Client: How does my starting minibinder sit on its target, a bacterial TIGR04076 family protein?

Target: MSDVIAKVISQKGTCEAQHKAGDEFVIGDQTPPNLCSWAFYSIFPFAQVLQFGGSFPWEKDRNKTTVACPDPTNPVVFELRRTPSR

Starting design: SRERNIERIVGIILQNLDVARKFIKYGKREMAEYMLESMEPMVDVLYYYAKKNPKALELYEKFMRILSKKDKTPEDLEEMMELMREIEEVLLNN

Predicted starting complex, target first:
Amino acid sequence: MSDVIAKVISQKGTCEAQHKAGDEFVIGDQTPPNLCSWAFYSIFPFAQVLQFGGSFPWEKDRNKTTVACPDPTNPVVFELRRTPSR
Amino acid sequence: SRERNIERIVGIILQNLDVARKFIKYGKREMAEYMLESMEPMVDVLYYYAKKNPKALELYEKFMRILSKKDKTPEDLEEMMELMREIEEVLLNN
């Protein structure tokens, strides 16, 4: 199982968790600190696909995908990236 | 708030439906089923809101009938997304 880096690539409006473009969160054996719980829940199934060696076939990079948090007014968009296994 | 929770629940469902639809288009049905299974807790939570509104409940029941089909098509997923948007509209507009 590989770690996945969730990087904020876009943030519009006001994020209550104060996430900003460039912020990174490690999704590994434990939840990362300070990540919004709704964002974490939304992105975790996608992160699991990458963690277990899966991919999203429409993505040019098989190690990546993009997932939005569920806030339609103040969306935060994450790039998920699989890191090499250790 | 109730409205924010409904928006978040629907947002999760819509994103998983869209990705499942893409997986089906690419012939990755097991991955599509994974995405659909992952959203099921939010679909169940949404029932808690929908059961209190007869119009929302009718739409929810249509959504559930499609969700229970074997071998869904991309068009089935598109219909589910439309139903979900209608459910949200009904729930947010009283």
């Amino acid at each position: 199982m590989s770690d996945v880096i969730a990087k904020v690539i876009s943030q519009k409006g006001t994020c209550e968790a104060q996430h900003k473009a460039g912020d990174e969160f490690v999704i590994g054996d434990q939840t990362p600190p300070n990540l919004c719980s709704w964002a974490f829940y939304s992105i975790f199934p996608f992160a699991q696909v990458l963690q277990f060696g899966g991919s999203f076939p429409w993505e040019k990079d098989r190690n990546k995908t993009t997932v939005a948090c569920p806030d339609p007014t103040n969306p935060v968009v994450f790039e998920l990236r699989r890191t090499p296994s250790r | 708030s109730r409205e924010r929770n409904i928006e978040r629940i629907v947002g999760i469902i819509l994103q998983n439906l869209d990705v499942a639809r893409k997986f089906i288009k690419y012939g990755k049905r097991e991955m599509a089923e994974y995405m659909l299974e992952s959203m099921e807790p939010m679909v169940d939570v949404l029932y808690y809101y929908a059961k209190k509104n007869p119009k929302a409940l009718e739409l929810y029941e249509k959504f559930m009938r499609i969700l229970s089909k074997k071998d869904k098509t991309p068009e089935d997923l598109e219909e589910m997304m439309e139903l979900m948007r209608e459910i949200e509209e009904v729930l947010l507009n009283n």

Consultant: It uses its first two helices. On helix 1, R4 and R8 form salt bridges with target E16, and R4 also with target D71. I9 and I12 lie against target W38, Q15 hydrogen-bonds to the backbone of target A68, and F23 and Y26 cover the target loop around P57 and W58. Helix 2 sets M31, Y34, M35, S38 and M42 along the target's helical Y41, P45, F46 and V49. All structures and binding outcomes here are computed, not measured.

Client: What does the first trial, R8Y with F23I, do?

Consultant: Predicted binding is about the same, so the start remains the incumbent, the best design so far. Y8 trades the salt bridge to target E16 for a hydrogen bond to target D71 and wider packing on that loop. The smaller I23 keeps target W58 but loses F56 and P57, while binder M31 picks up target F56. Gains and losses may cancel.

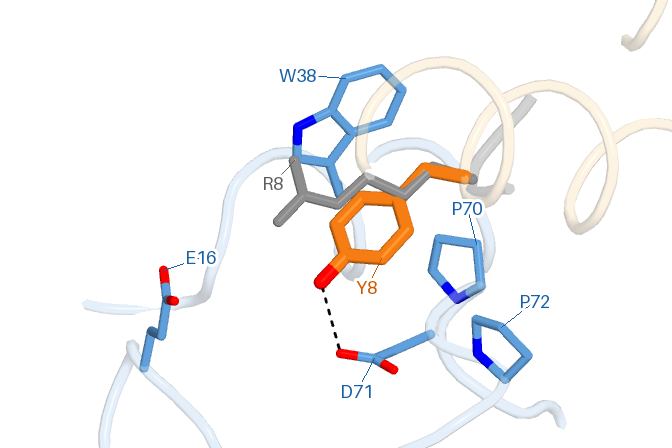
R8Y near target E16, W38, P70, D71 and P72, with the old side chain gray, the new one orange and target residues blue. Only one of the repeated predictions is pictured each time, with dashes for its possible hydrogen bonds; a bond that most other predictions lack is treated as absent in the text.

Client: What about Y26D?

Consultant: It is predicted to bind more weakly and is dropped. The tyrosine rests on target P57 and W58, whereas the aspartate has no well-defined position. A short, charged side chain probably cannot replace ring-against-ring packing.

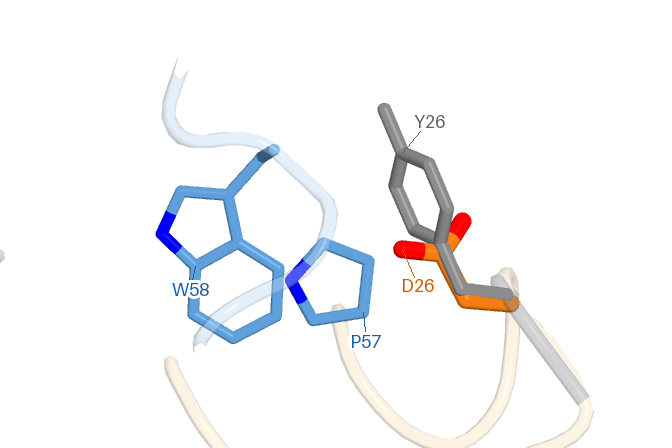
Y26D beside target P57 and W58.

Client: And M35F together with M42K?

Consultant: That pair comes out ahead in the prediction and becomes the incumbent. M35 touched only target F46, while F35 also reaches P45, V49 and F56. K42 lies against target Y41, as the methionine did. Fuller coverage of the hydrophobic patch is a plausible cause, though neither swap is tested alone.

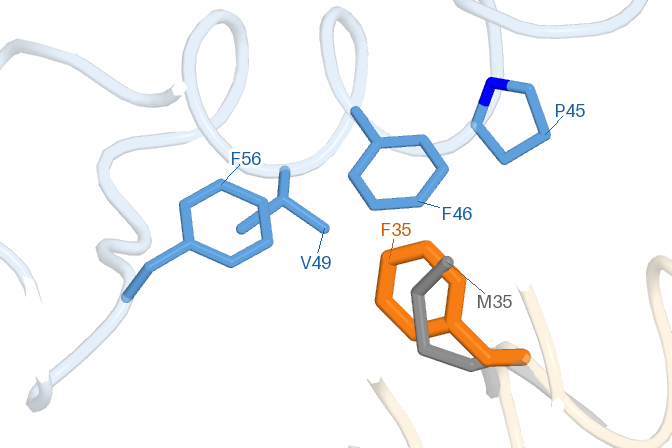
M35F among target P45, F46, V49 and F56.

Client: How does Q15N fare?

Consultant: It comes out level in the prediction and is not kept. The shorter amide retains the backbone hydrogen bond to target A68 and adds one to target S42, which binder I12 now touches too. Losing its packing on target F46 may offset that.

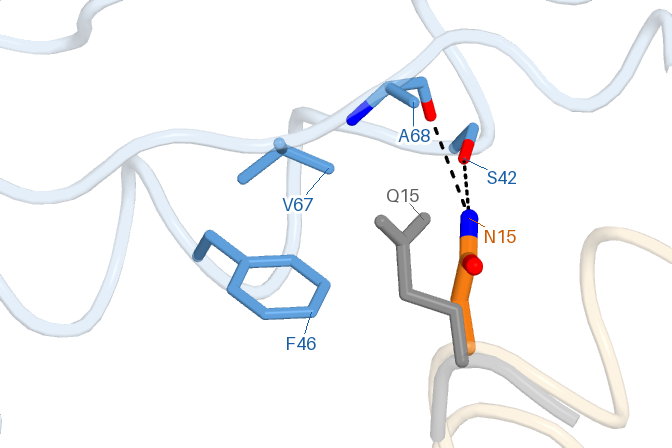
Q15N with target S42, F46, V67 and A68.

Client: What happens with F35W and K42A?

Consultant: The design is predicted to bind far worse, so F35 and K42 stay. W35 keeps target P45 and F46 but loses V49 and F56, and A42 no longer reaches target Y41. Binder V19, M31 and Y34 lose interactions too, although R4 gains a salt bridge to target D71. The bulky tryptophan may disturb the fit, but the alanine could share the blame.

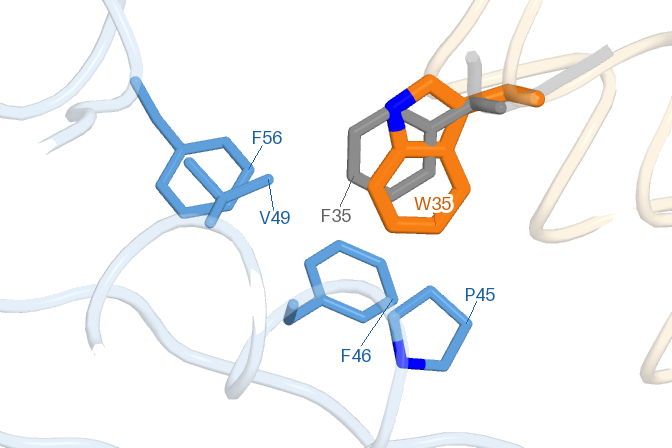
F35W alongside target P45, F46, V49 and F56.

Client: What does K51R do?

Consultant: Computed binding is essentially unchanged, and the incumbent stands. Neither side chain makes lasting contact with the target, and the charge is conserved.

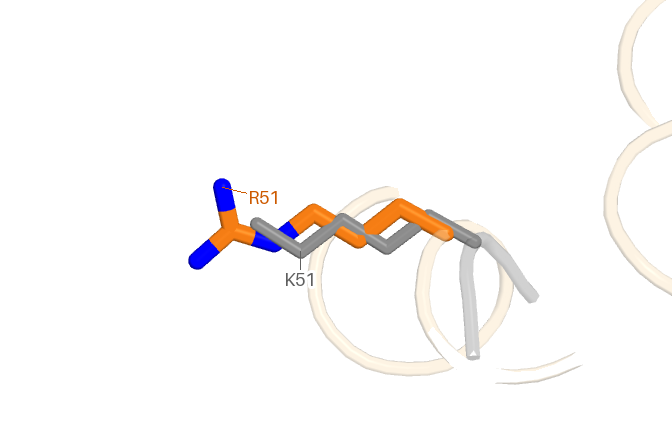
K51R, with no target residue near enough to draw.

Client: And Y26K?

Consultant: That swap is computed to be unfavorable, so Y26 stays. Lysine touches target P57 but loses W58, and a salt bridge gained between binder R4 and target D71 does not compensate. With both aspartate and lysine falling short, the aromatic ring seems to be what this site rewards.

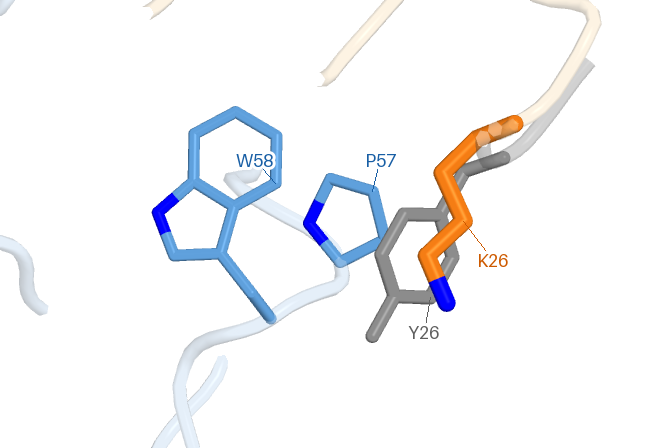
Y26K beside target P57 and W58.

Client: How does the R8M trial go?

Consultant: This design is predicted to bind more tightly and takes over as the incumbent. Going into the trial, R8 packs against target W38 and P70 but no longer has its original salt bridge to E16. Methionine keeps that packing and adds target D71, which also pairs with binder R4. An uncharged, flexible chain may suit the tryptophan and proline better than an unpaired charge.

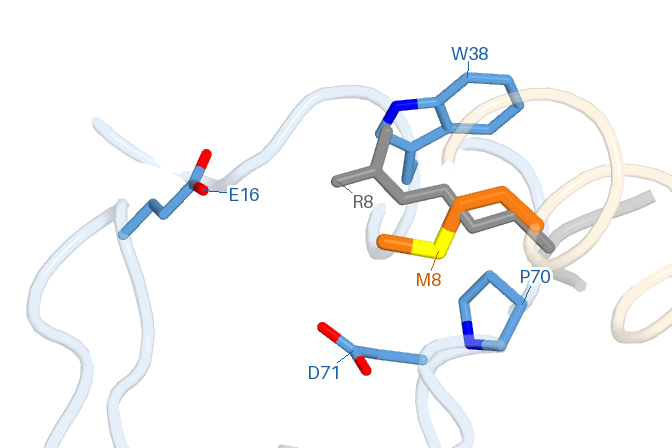
R8M near target E16, W38, P70 and D71.

Client: What about Q15N again, with V19A?

Consultant: Together they are predicted to bind better, and both are carried forward. N15 again hydrogen-bonds to target S42 and the A68 backbone, and binder I12 gains target S42. A19 keeps target F46 but gives up F56 and W58. Binder Y34 loses its hydrogen bond to target Q48, and binder E7 now sits near the like-charged target D71.

These contacts do not readily explain the gain. Perhaps the shorter side chains together let helix 1 settle better. Q15N alone was neutral, but on an earlier incumbent, so V19A cannot take sole credit.

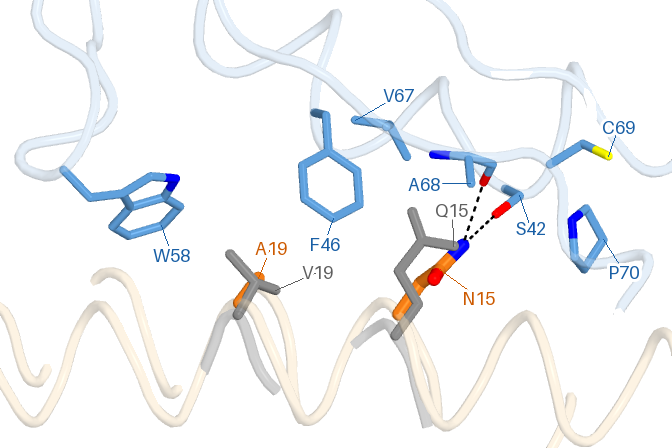
Q15N and V19A with target residues including S42, F46, W58 and A68.

Client: What is the effect of Y34F?

Consultant: The prediction is roughly a tie, and Y34 stays. Removing the hydroxyl costs the hydrogen bond to the backbone of target P45, but the ring still lies on P45 and V49. That packing apparently matters more.

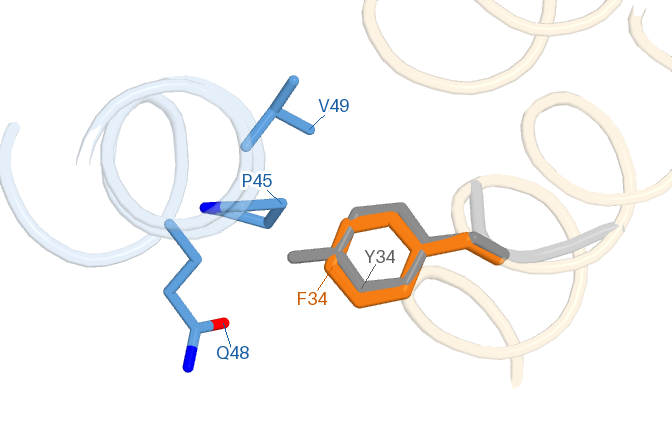
Y34F with target P45, Q48 and V49.

Client: And E3K?

Consultant: It is predicted to bind about equally well and is left out. Position 3 has no stable contact with the target with either charge, which probably explains the indifference.

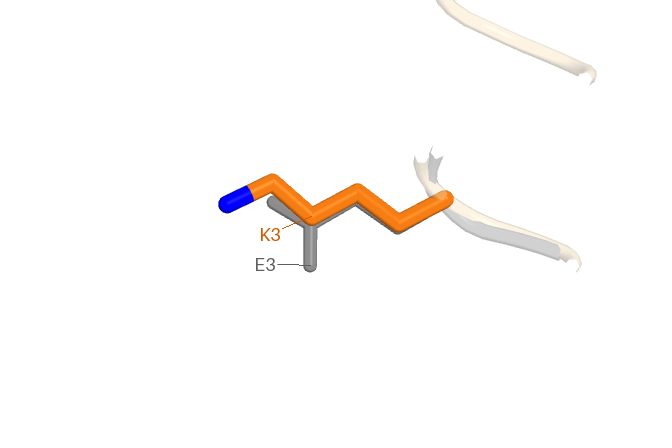
E3K, with no target residue within drawing range.

Client: How about E7K with K62Q?

Consultant: They come out behind in the prediction, and neither is kept. K7 still touches target P72 and removes the like-charge pairing with target D71, which might have been expected to help. Position 62, on binder helix 3, makes no consistent target contact before or after. The contacts do not explain this loss, and either swap could be responsible.

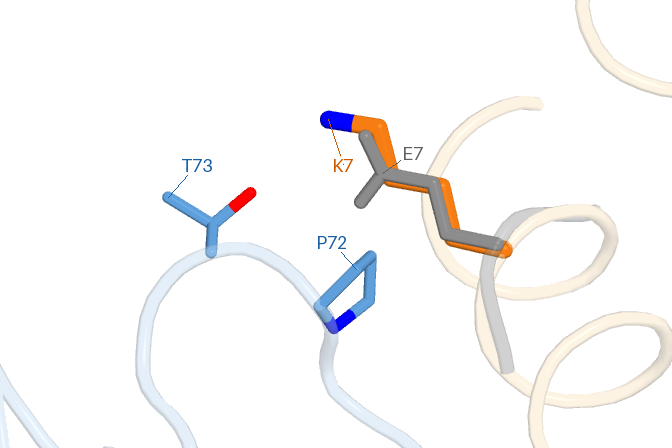
E7K next to target P72 and T73.

Client: What do I9T and S38A do together?

Consultant: They are computed to be about neutral, so the incumbent holds. T9 only grazes target W38, where isoleucine packed against it, while binder A38 rests on target P45 as serine did. Binder Y34 regains its hydrogen bond to target Q48, and binder E7 is no longer close to target D71, with no net benefit.

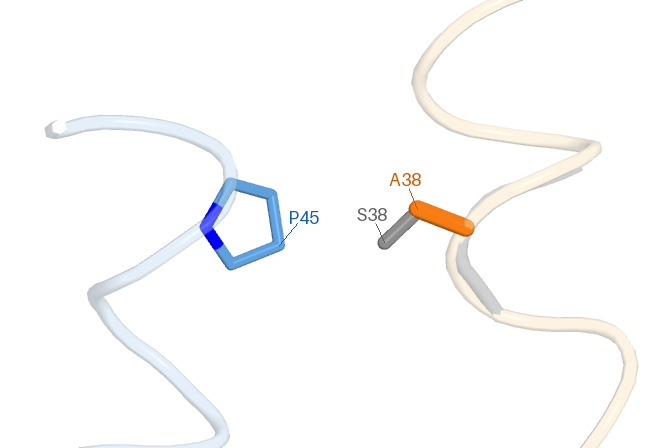
Binder swap S38A beside target P45.

Client: And Y34F combined with L77F?

Consultant: Predicted binding hardly moves, and both are set aside. F34 again keeps its packing on target P45 and V49 without the hydrogen bond. Position 77, on binder helix 4, has no lasting target contact as either residue.

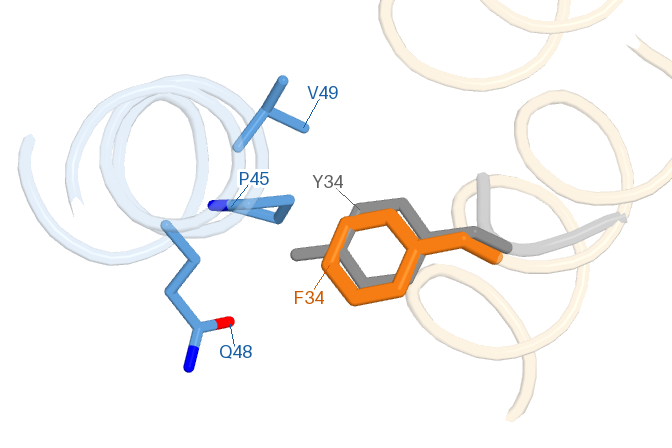
Y34F near target P45, Q48 and V49.

Client: What about I9T alone?

Consultant: It is predicted to bind much like the incumbent, which stays. Most of the contact with target W38 goes, suggesting that position 9 contributes little, perhaps because binder M8 and I12 also cover that tryptophan.

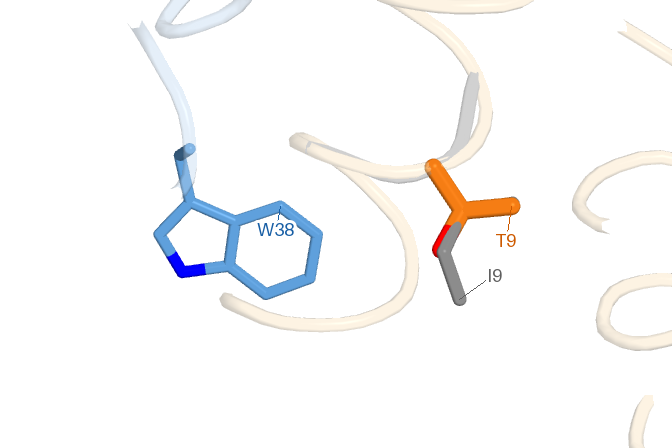
I9T beside target W38.

Client: How does E7F do?

Consultant: It is predicted to bind worse, so E7 remains. The ring keeps target P72 and adds T73, the like-charge pairing disappears, and binder N15 gains packing on target F46. None of that accounts for the loss, so extra contact alone is an unreliable guide.

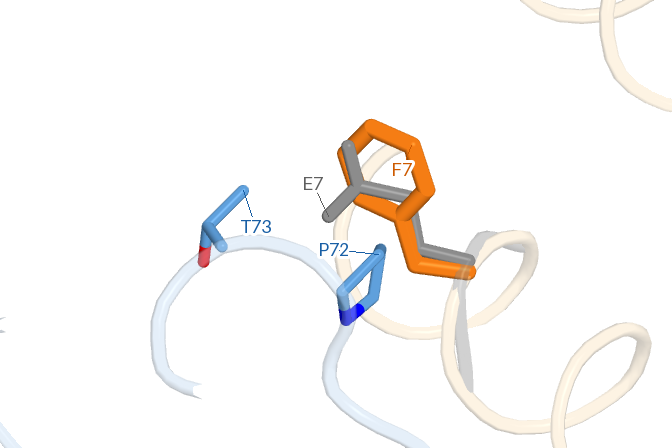
E7F next to target P72 and T73.

Client: Which design is best overall?

Consultant: The one carrying R8M, Q15N, V19A, M35F and M42K. It is predicted to bind far better than the start, with a confidently modelled interface.

Final design: SRERNIEMIVGIILNNLDAARKFIKYGKREMAEYFLESMEPKVDVLYYYAKKNPKALELYEKFMRILSKKDKTPEDLEEMMELMREIEEVLLNN

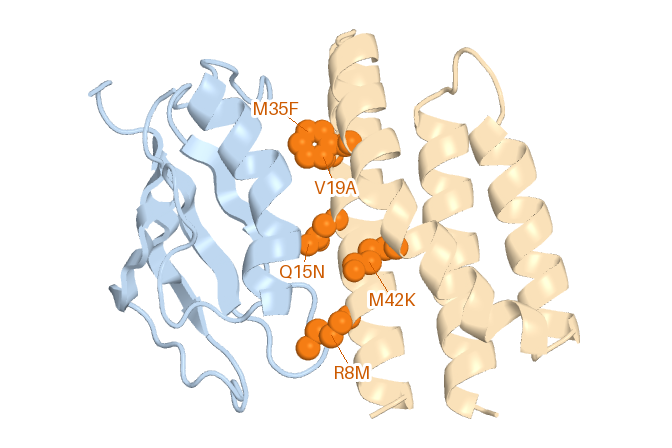
The final complex, with the target pale blue, the binder pale orange and side chains that differ from the start as orange spheres.

Client: So what does this target want from a binder?

Consultant: The predictions favor nonpolar coverage of its aromatic residues and prolines. On binder helix 1, that means methionine at 8 and isoleucine at 12 against target W38 and P70, and aromatic rings at 23 and 26 over target P57 and W58. Between them, they favor a short amide at 15, hydrogen-bonded to target S42 and A68, together with a small residue at 19. On helix 2, they favor phenylalanine at 35 against target P45, F46, V49 and F56, together with a long side chain at 42 on target Y41. Position 12 is never varied, and position 23 changes only in a neutral pair, so their roles rest on contacts.

The binder's Y34 hydroxyl looks dispensable, and positions 3, 9, 38, 51 and 77 tolerate the swaps tried. The predictions argue against aspartate or lysine at 26, phenylalanine at 7, E7K paired with K62Q, and above all tryptophan at 35 combined with alanine at 42.